# Reading a nanobody interface with Mediator subunit 31

The target was subunit 31 of Mediator, the complex that helps regulate transcription by RNA polymerase II, and the binder was a 112-residue nanobody. Every structure and binding effect described here came from computation, not from measurement.

Target sequence: MMAGKVLPETEEQNKIRFQVELEFVQCLANPNYIHFLAQRGYLKEQTFVNYLRYLQYWREPEYARYLKYPMCLHFLELLQHEHFRRECVSAQVSNH

Starting nanobody: EVQLVESGGGLVQAGGSLRLSCVASGINIRNNLMAWYRQPPGNERDWVATILGSGTYYADSVKGRFTVSRDNAKNTLYLQMNSLEPEDTATYYCWDQNSDIWGQGTLVTVSS

The predicted pose of the binder on its target:
């Protein structure tokens, strides 16, 4: 038994994760999606907030070049601020 | 008709200051999420600063040098730019999230 080592992702698993995260991070450019996250309580969950911090790697040029909706990086940065997350819960981010 | 009109751009020496204005008409901007973006020559449009409610938020590259503010009586968004650097050279755009309207932009050129 390898003493507690977690095996690294295969190349295919890494590619799938990249594609999933590319799609997810771009959803942050949609105000309706941010409103959904706020209403469902995700913006208050520390595990989700930690995931948003992890996704900041999309700000690096070698990742950012794949973004069709680069405005998502604007909202990704805003979501790092607790004050902004609280505003999303209490304020209208999109006009329904 | 909803319009955002930017002004205040121009040529300035490095270390200098400029104040950009974005006058809104056809909407009340009082509590809207509004932002400044900039497009450096030959590059993509980058986020600069955002205001929502009482909160202001900044890209790392401009923190401590730029201040976004809003005058509700004048229906105007401002960007105060201090300690300007040549890399701040860009066309600056105002954006209102609620209407998804952009202004036409105002050019800022910072010379060394």
């Amino acid at each position: 038994m390898m003493a507690g080592k977690v095996l690294p992702e295969t190349e295919e698993q890494n590619k799938i994760r990249f594609q999933v995260e590319l799609e997810f991070v771009q959803c942050l450019a949609n105000p309706n999606y941010i409103h959904f996250l706020a209403q469902r309580g995700y913006l208050k969950e520390q595990t989700f907030v930690n995931y948003l911090r992890y996704l900041q790697y999309w700000r690096e040029p070698e990742y950012a070049r794949y973004l069709k909706y680069p405005m998502c990086l604007h909202f990704l940065e805003l979501l790092q601020h607790e004050h902004f997350r609280r505003e999303c819960v209490s304020a209208q981010v999109s006009n329904h | 008709e909803v319009q955002l009109v930017e002004s205040g751009g121009g040529l300035v020496q490095a270390g200098g200051s400029l104040r950009l204005s974005c006058v809104a008409s056809g909407i009340n901007i009082r509590n809207n999420l509004m932002a400044w973006y900039r497009q450096p020559p030959g590059n993509e449009r980058d986020w600069v600063a955002t205001i929502l409610g009482s909160g202001t938020y900044y890209a790392d590259s401009v923190k401590g040098r730029f201040t976004v503010s809003r005058d509700n009586a004048k229906n105007t968004l401002y960007l105060q730019m201090n300690s300007l650097e040549p890399e701040d050279t860009a066309t600056y755009y105002c954006w209102d999230q609620n209407s998804d309207i952009w202004g036409q932009g105002t050019l800022v050129t910072v010379s060394s």

Residues are numbered sequentially along each chain, not by an antibody scheme.

The starting design sat against a mostly helical surface, using its framework as well as its CDR loops. The binder's framework residues Tyr37 and Trp47, with Thr50 of CDR2, hydrogen-bonded to target His74. Trp47 also lay against target Glu77 and Leu78, while binder Asp60 sat near the like charge of Glu77. Binder Leu33, Leu52 and Tyr57 gathered around target Phe84. Nearby, binder Trp95 and Trp102 met target Met71, and binder Gln97 reached target Pro31.

## 1. A35T + T50V

The variant A35T + T50V ranked far worse than the starting design. Binder Ala35 in CDR1 had only grazed target His74, whereas Thr50 had hydrogen-bonded to it and rested against Leu78. Valine has threonine's shape without its hydroxyl, so it cannot keep that bond. The variant had no reliable pose, and crowding at position 35 may also have contributed.

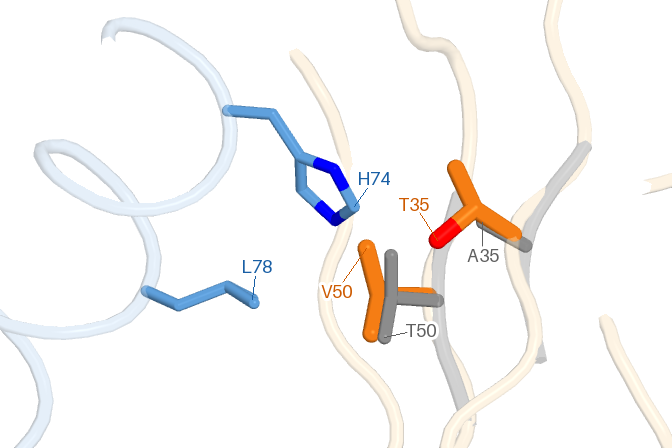
T50V and A35T near target His74 and Leu78, overlaid on the earlier pose, with old side chains gray, new ones orange and target residues blue. These views use one predicted model apiece and draw its polar contacts as dashes; some don't hold up in repeat predictions, and the text doesn't count them.

## 2. L33G + A35D

Two CDR1 swaps, L33G + A35D, brought a large predicted loss, and the binder could not be placed with confidence. Glycine removed the side chain with which Leu33 had covered target Phe84. Aspartate put a charge beside target His74, where it might be costly to bury.

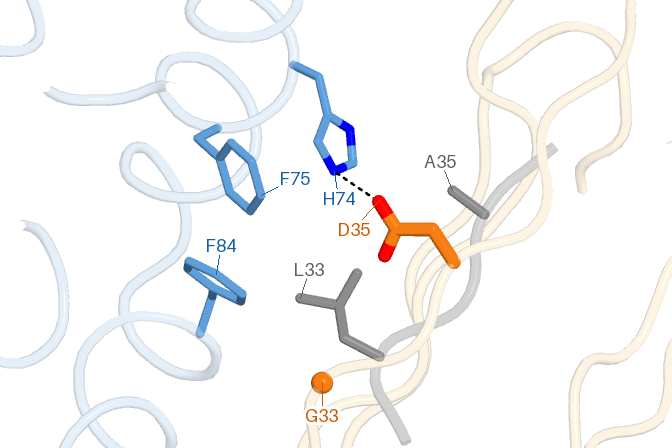
L33G and A35D with target His74, Phe75 and Phe84.

## 3. L52V + Y57H

With L52V + Y57H in CDR2, the nanobody was a much poorer predicted binder. Leu52 had touched target Phe84 and Glu87. Tyr57 had spanned target Leu78, His81 and Phe84 and hydrogen-bonded to His83. No dependable pose emerged, but both replacements are smaller and plausibly left this patch underfilled.

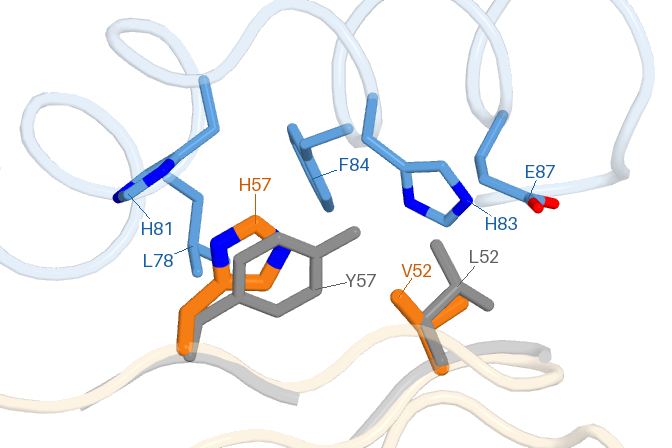
Y57H and L52V on the earlier pose, with target Leu78, His81, His83, Phe84 and Glu87.

## 4. G55T + Y57W

G55T + Y57W was predicted to destabilize the complex severely, leaving its geometry uncertain. Gly55 in CDR2 had just brushed target His83, and a branched threonine can strain a turn built around glycine. Tryptophan kept position 57 aromatic, but it is bulkier and lacks the hydroxyl that tyrosine could offer His83.

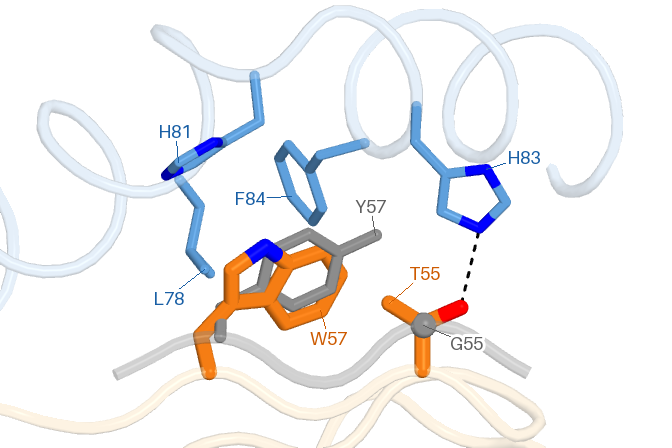
Y57W and G55T with target Leu78, His81, His83 and Phe84.

## 5. Q97L + N98H

The CDR3 pair Q97L + N98H ranked far lower. Gln97 had lain against target Pro31 and hydrogen-bonded to the backbone of Val93, while Asn98 had only skimmed target Asn95. Leucine's side chain cannot form hydrogen bonds, which may have mattered, though there was no trustworthy pose to show it.

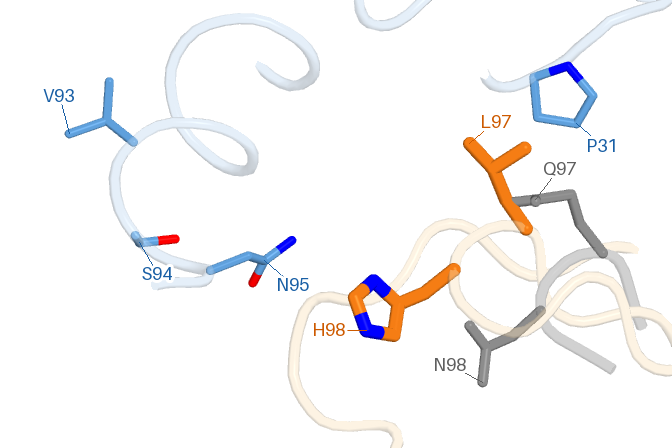
Q97L and N98H with target Pro31, Val93, Ser94 and Asn95.

## 6. L33N + W95R

A large predicted loss followed L33N + W95R, and the binder found no clear placement. Leu33 had met target Phe84, and Trp95 in CDR3 had covered target Met71 and Phe75. These partners are all hydrophobic, so a polar amide and a charged arginine were probably poor matches.

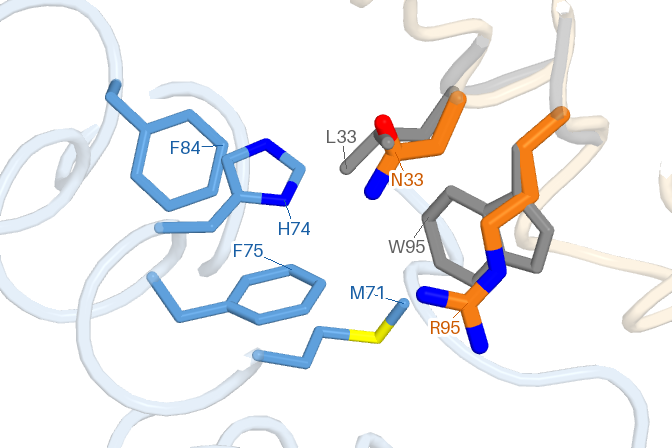
W95R and L33N on the earlier pose, with target Met71, His74, Phe75 and Phe84.

## 7. Y57H + N98M

The variant Y57H + N98M ranked much worse and gave no convincing pose. Asn98 had been marginal to the interface, so suspicion fell mainly on losing Tyr57's broad contact around target Leu78 and Phe84. Histidine had also been present in variant 3, but it was never tested alone.

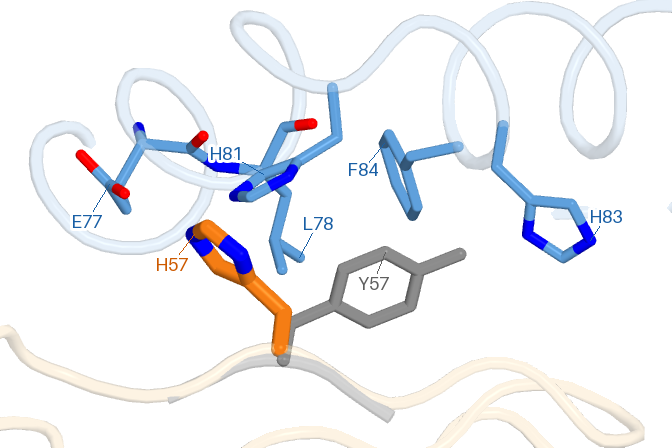
Y57H on the earlier pose, with target Glu77, Leu78, His81, His83 and Phe84.

## 8. L52A + Y57M

L52A + Y57M made a far poorer predicted binder, whose position remained unresolved. Alanine shortened the side chain facing target Phe84 and Glu87, and methionine gave up tyrosine's flat ring and hydroxyl. Hydrophobic character alone was apparently not enough for this pair of positions.

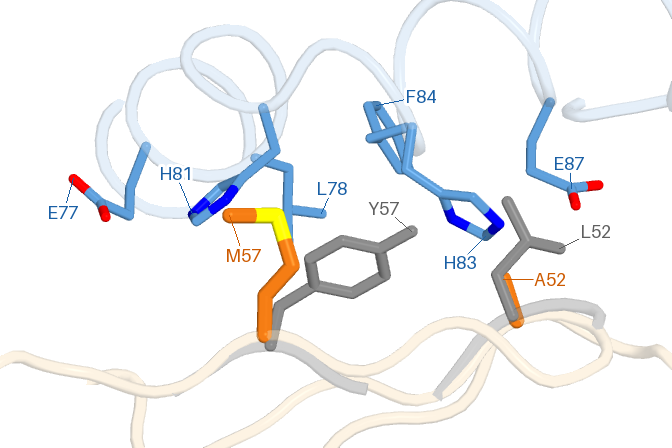
Y57M and L52A on the earlier pose, with target Glu77, Leu78, His81, His83, Phe84 and Glu87.

## 9. G55R + Y58H

Combining G55R + Y58H in CDR2 was predicted to destabilize the complex greatly. Gly55 had scarcely reached target His83, and Tyr58 had no persistent target contact. The old contacts explained little, and no reliable new pose was found. As in variant 4, replacing glycine may have disturbed the loop.

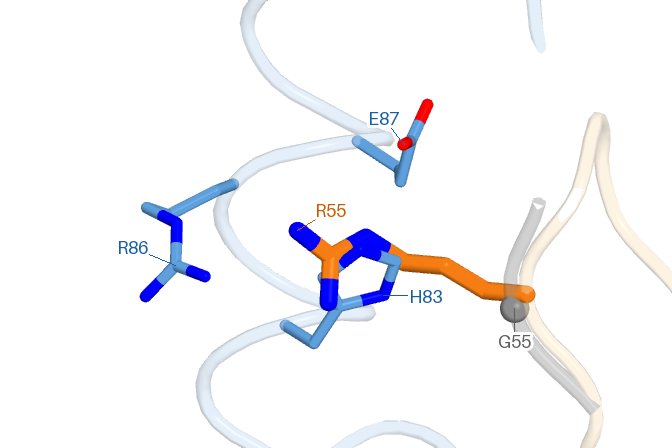
G55R on the earlier pose, with target His83, Arg86 and Glu87.

## 10. N28T + L52F

N28T + L52F ranked far higher than the starting design and became the best design so far. Position 28 in CDR1 made no lasting target contact before or after. Phe52 kept leucine's contacts with target Phe84 and Glu87 and extended to Cys88. Elsewhere, binder Gln97 gained contact with target Phe75.

The larger, flat ring probably filled the space beside Phe84 more completely, which fits the losses seen with valine and alanine. A contribution from Thr28 could not be excluded, and both swaps were carried forward.

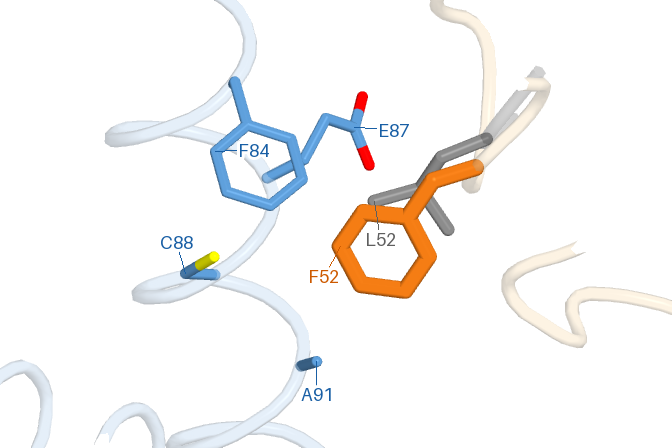
L52F with target Phe84, Glu87, Cys88 and Ala91.

## 11. R30S + D100N

Adding R30S + D100N gave a predicted gain, and both swaps were kept in the new best design so far. Neither position 30 in CDR1 nor position 100 in CDR3 touched the target consistently, before or after. Each swap removed a charge, but the contacts did not explain the improvement.

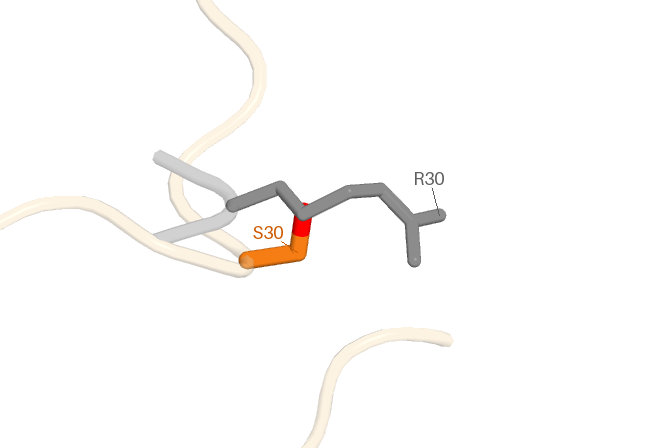
R30S, with no target residue close enough to be drawn.

## 12. S54T + S99T

The variant S54T + S99T ranked about level with the best design so far and was not kept. Ser54 in CDR2 had hydrogen-bonded to target His83 and Glu87, and also to Glu87 through a backbone bond. Thr54 retained a bond to Glu87 but lost the others, while position 99 had no regular target contact either way. A small hydroxyl side chain seemed sufficient here.

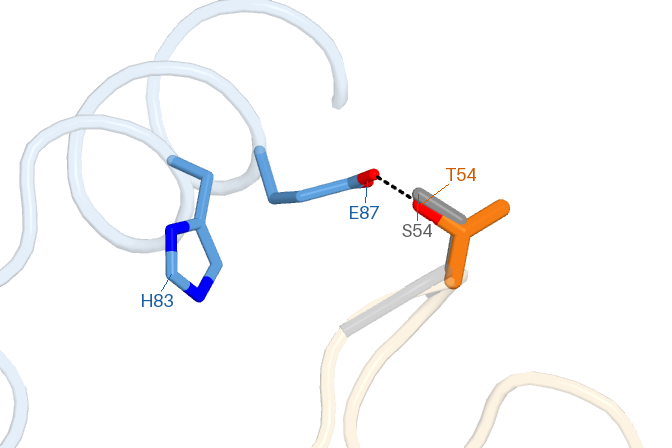
S54T with target His83 and Glu87.

## 13. W95F + Q97L

W95F + Q97L caused a large predicted loss against the best design so far, with no settled pose. Trp95 had covered target Met71 and Phe75, and Gln97 had touched Pro31 and Phe75. Both replacements are hydrophobic, but phenylalanine offers less surface than tryptophan, and leucine lacks glutamine's reach and polar tip. Either could have loosened the fit of CDR3.

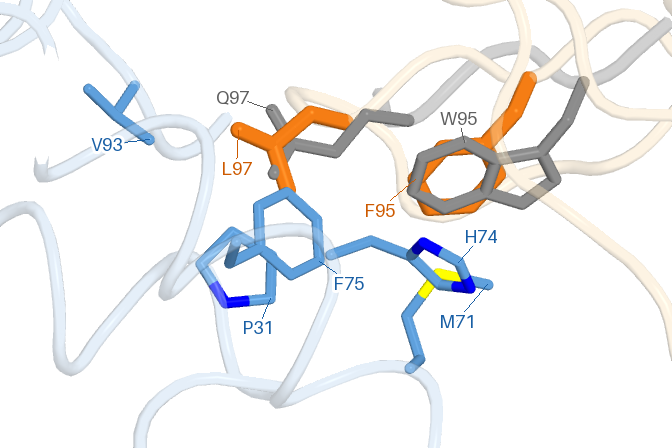
Q97L and W95F with target Pro31, Met71, His74, Phe75 and Val93.

## 14. F52L + S54K

With F52L + S54K, the design ranked far lower and had no credible placement. Returning to leucine removed the ring that had reached target Cys88. Lysine might seem a natural partner for target Glu87, but its long chain probably could not reproduce serine's close hydrogen bonds to Glu87 and His83.

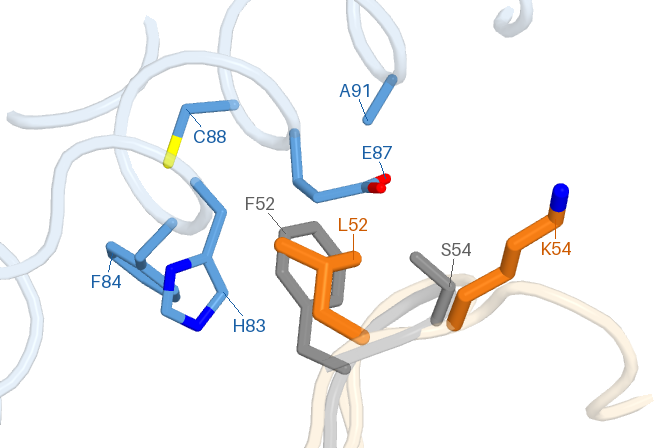
F52L and S54K with target His83, Phe84, Glu87, Cys88 and Ala91.

## 15. L33Y + T50V

The pair L33Y + T50V yielded a much poorer predicted binder, with an uncertain pose. In the best design so far, Leu33 touched both target Phe75 and Phe84, and tyrosine may have been too bulky there. As in variant 1, valine also removed the hydroxyl that Thr50 offered target His74.

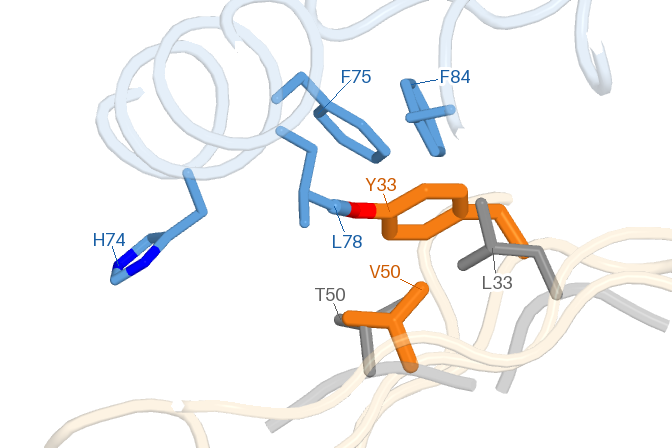
L33Y and T50V with target His74, Phe75, Leu78 and Phe84.

## 16. L33Q + S54K

L33Q + S54K was predicted to destabilize the complex strongly, and no pose could be trusted. Glutamine put a polar group where leucine had met target Phe75 and Phe84, while lysine again replaced the serine bonded to His83 and Glu87. Every replacement of Leu33 had accompanied a large loss, suggesting a need for both its size and its hydrophobicity.

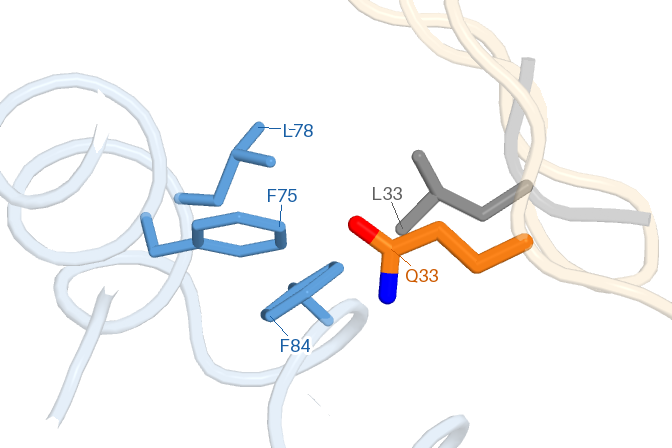
L33Q with target Phe75, Leu78 and Phe84.

## 17. T50N + S54R

The CDR2 swaps T50N + S54R ranked far worse, without a well-defined pose. Asparagine can form hydrogen bonds, but its shape may not suit Thr50's double role of bonding to target His74 and touching Leu78. Arginine, like lysine, was perhaps too long for serine's place beside target His83 and Glu87.

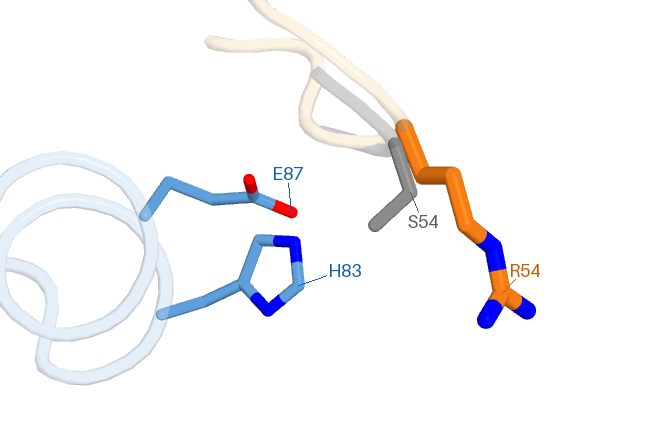
S54R on the earlier pose, with target His83 and Glu87.

## 18. F52L + G53R

F52L + G53R produced a large predicted loss, and the binder could not be positioned reliably. Leucine again gave up Phe52's reach across target Phe84, Glu87 and Cys88. Gly53 had only grazed Glu87, and arginine may have crowded or reshaped CDR2 despite its complementary charge.

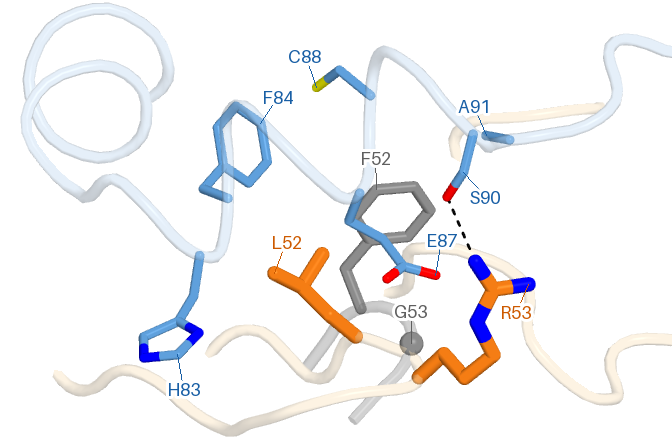
F52L and G53R with target His83, Phe84, Glu87, Cys88, Ser90 and Ala91.

## The final design

The best design overall was variant 11, carrying N28T + R30S + L52F + D100N. It ranked far better than the start, and its predicted interface was moderately confident.

Final nanobody: EVQLVESGGGLVQAGGSLRLSCVASGITISNNLMAWYRQPPGNERDWVATIFGSGTYYADSVKGRFTVSRDNAKNTLYLQMNSLEPEDTATYYCWDQNSNIWGQGTLVTVSS

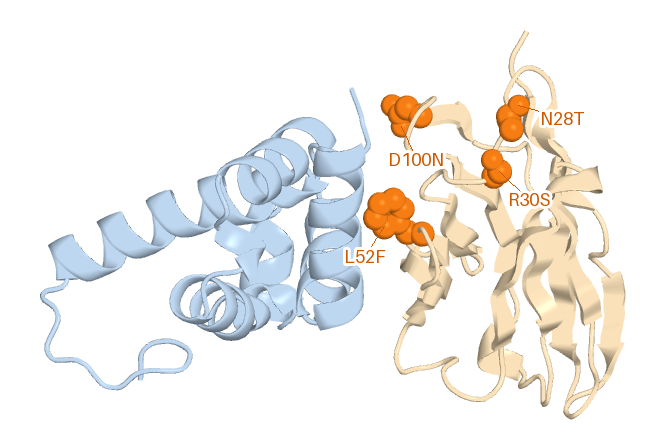
The whole final complex, with the target pale blue, the binder pale orange and the side chains that differ from the start as orange spheres.

## What the target wants from a binder

The predictions favored close hydrophobic cover of the target's helices, although the swaps came in pairs and single-position preferences remain inferences. Around target Phe84, this meant leucine at binder position 33, phenylalanine at 52 and tyrosine at 57. Over target Met71, Phe75 and Pro31, it meant the broad ring of Trp95 with Gln97 beside it.

The favored polar contacts were short. Binder Thr50 offered a hydroxyl to target His74, and serine or threonine at 54 offered one to Glu87. Framework Tyr37 and Trp47 also bonded to His74, and Trp102 touched Met71, but these were never varied.

The predictions argued against shrinking the hydrophobic side chains or making them polar, and against extra bulk at 33, 35 or 57. They also disfavored replacing Gly53 or Gly55, and reaching for target Glu87 with lysine or arginine.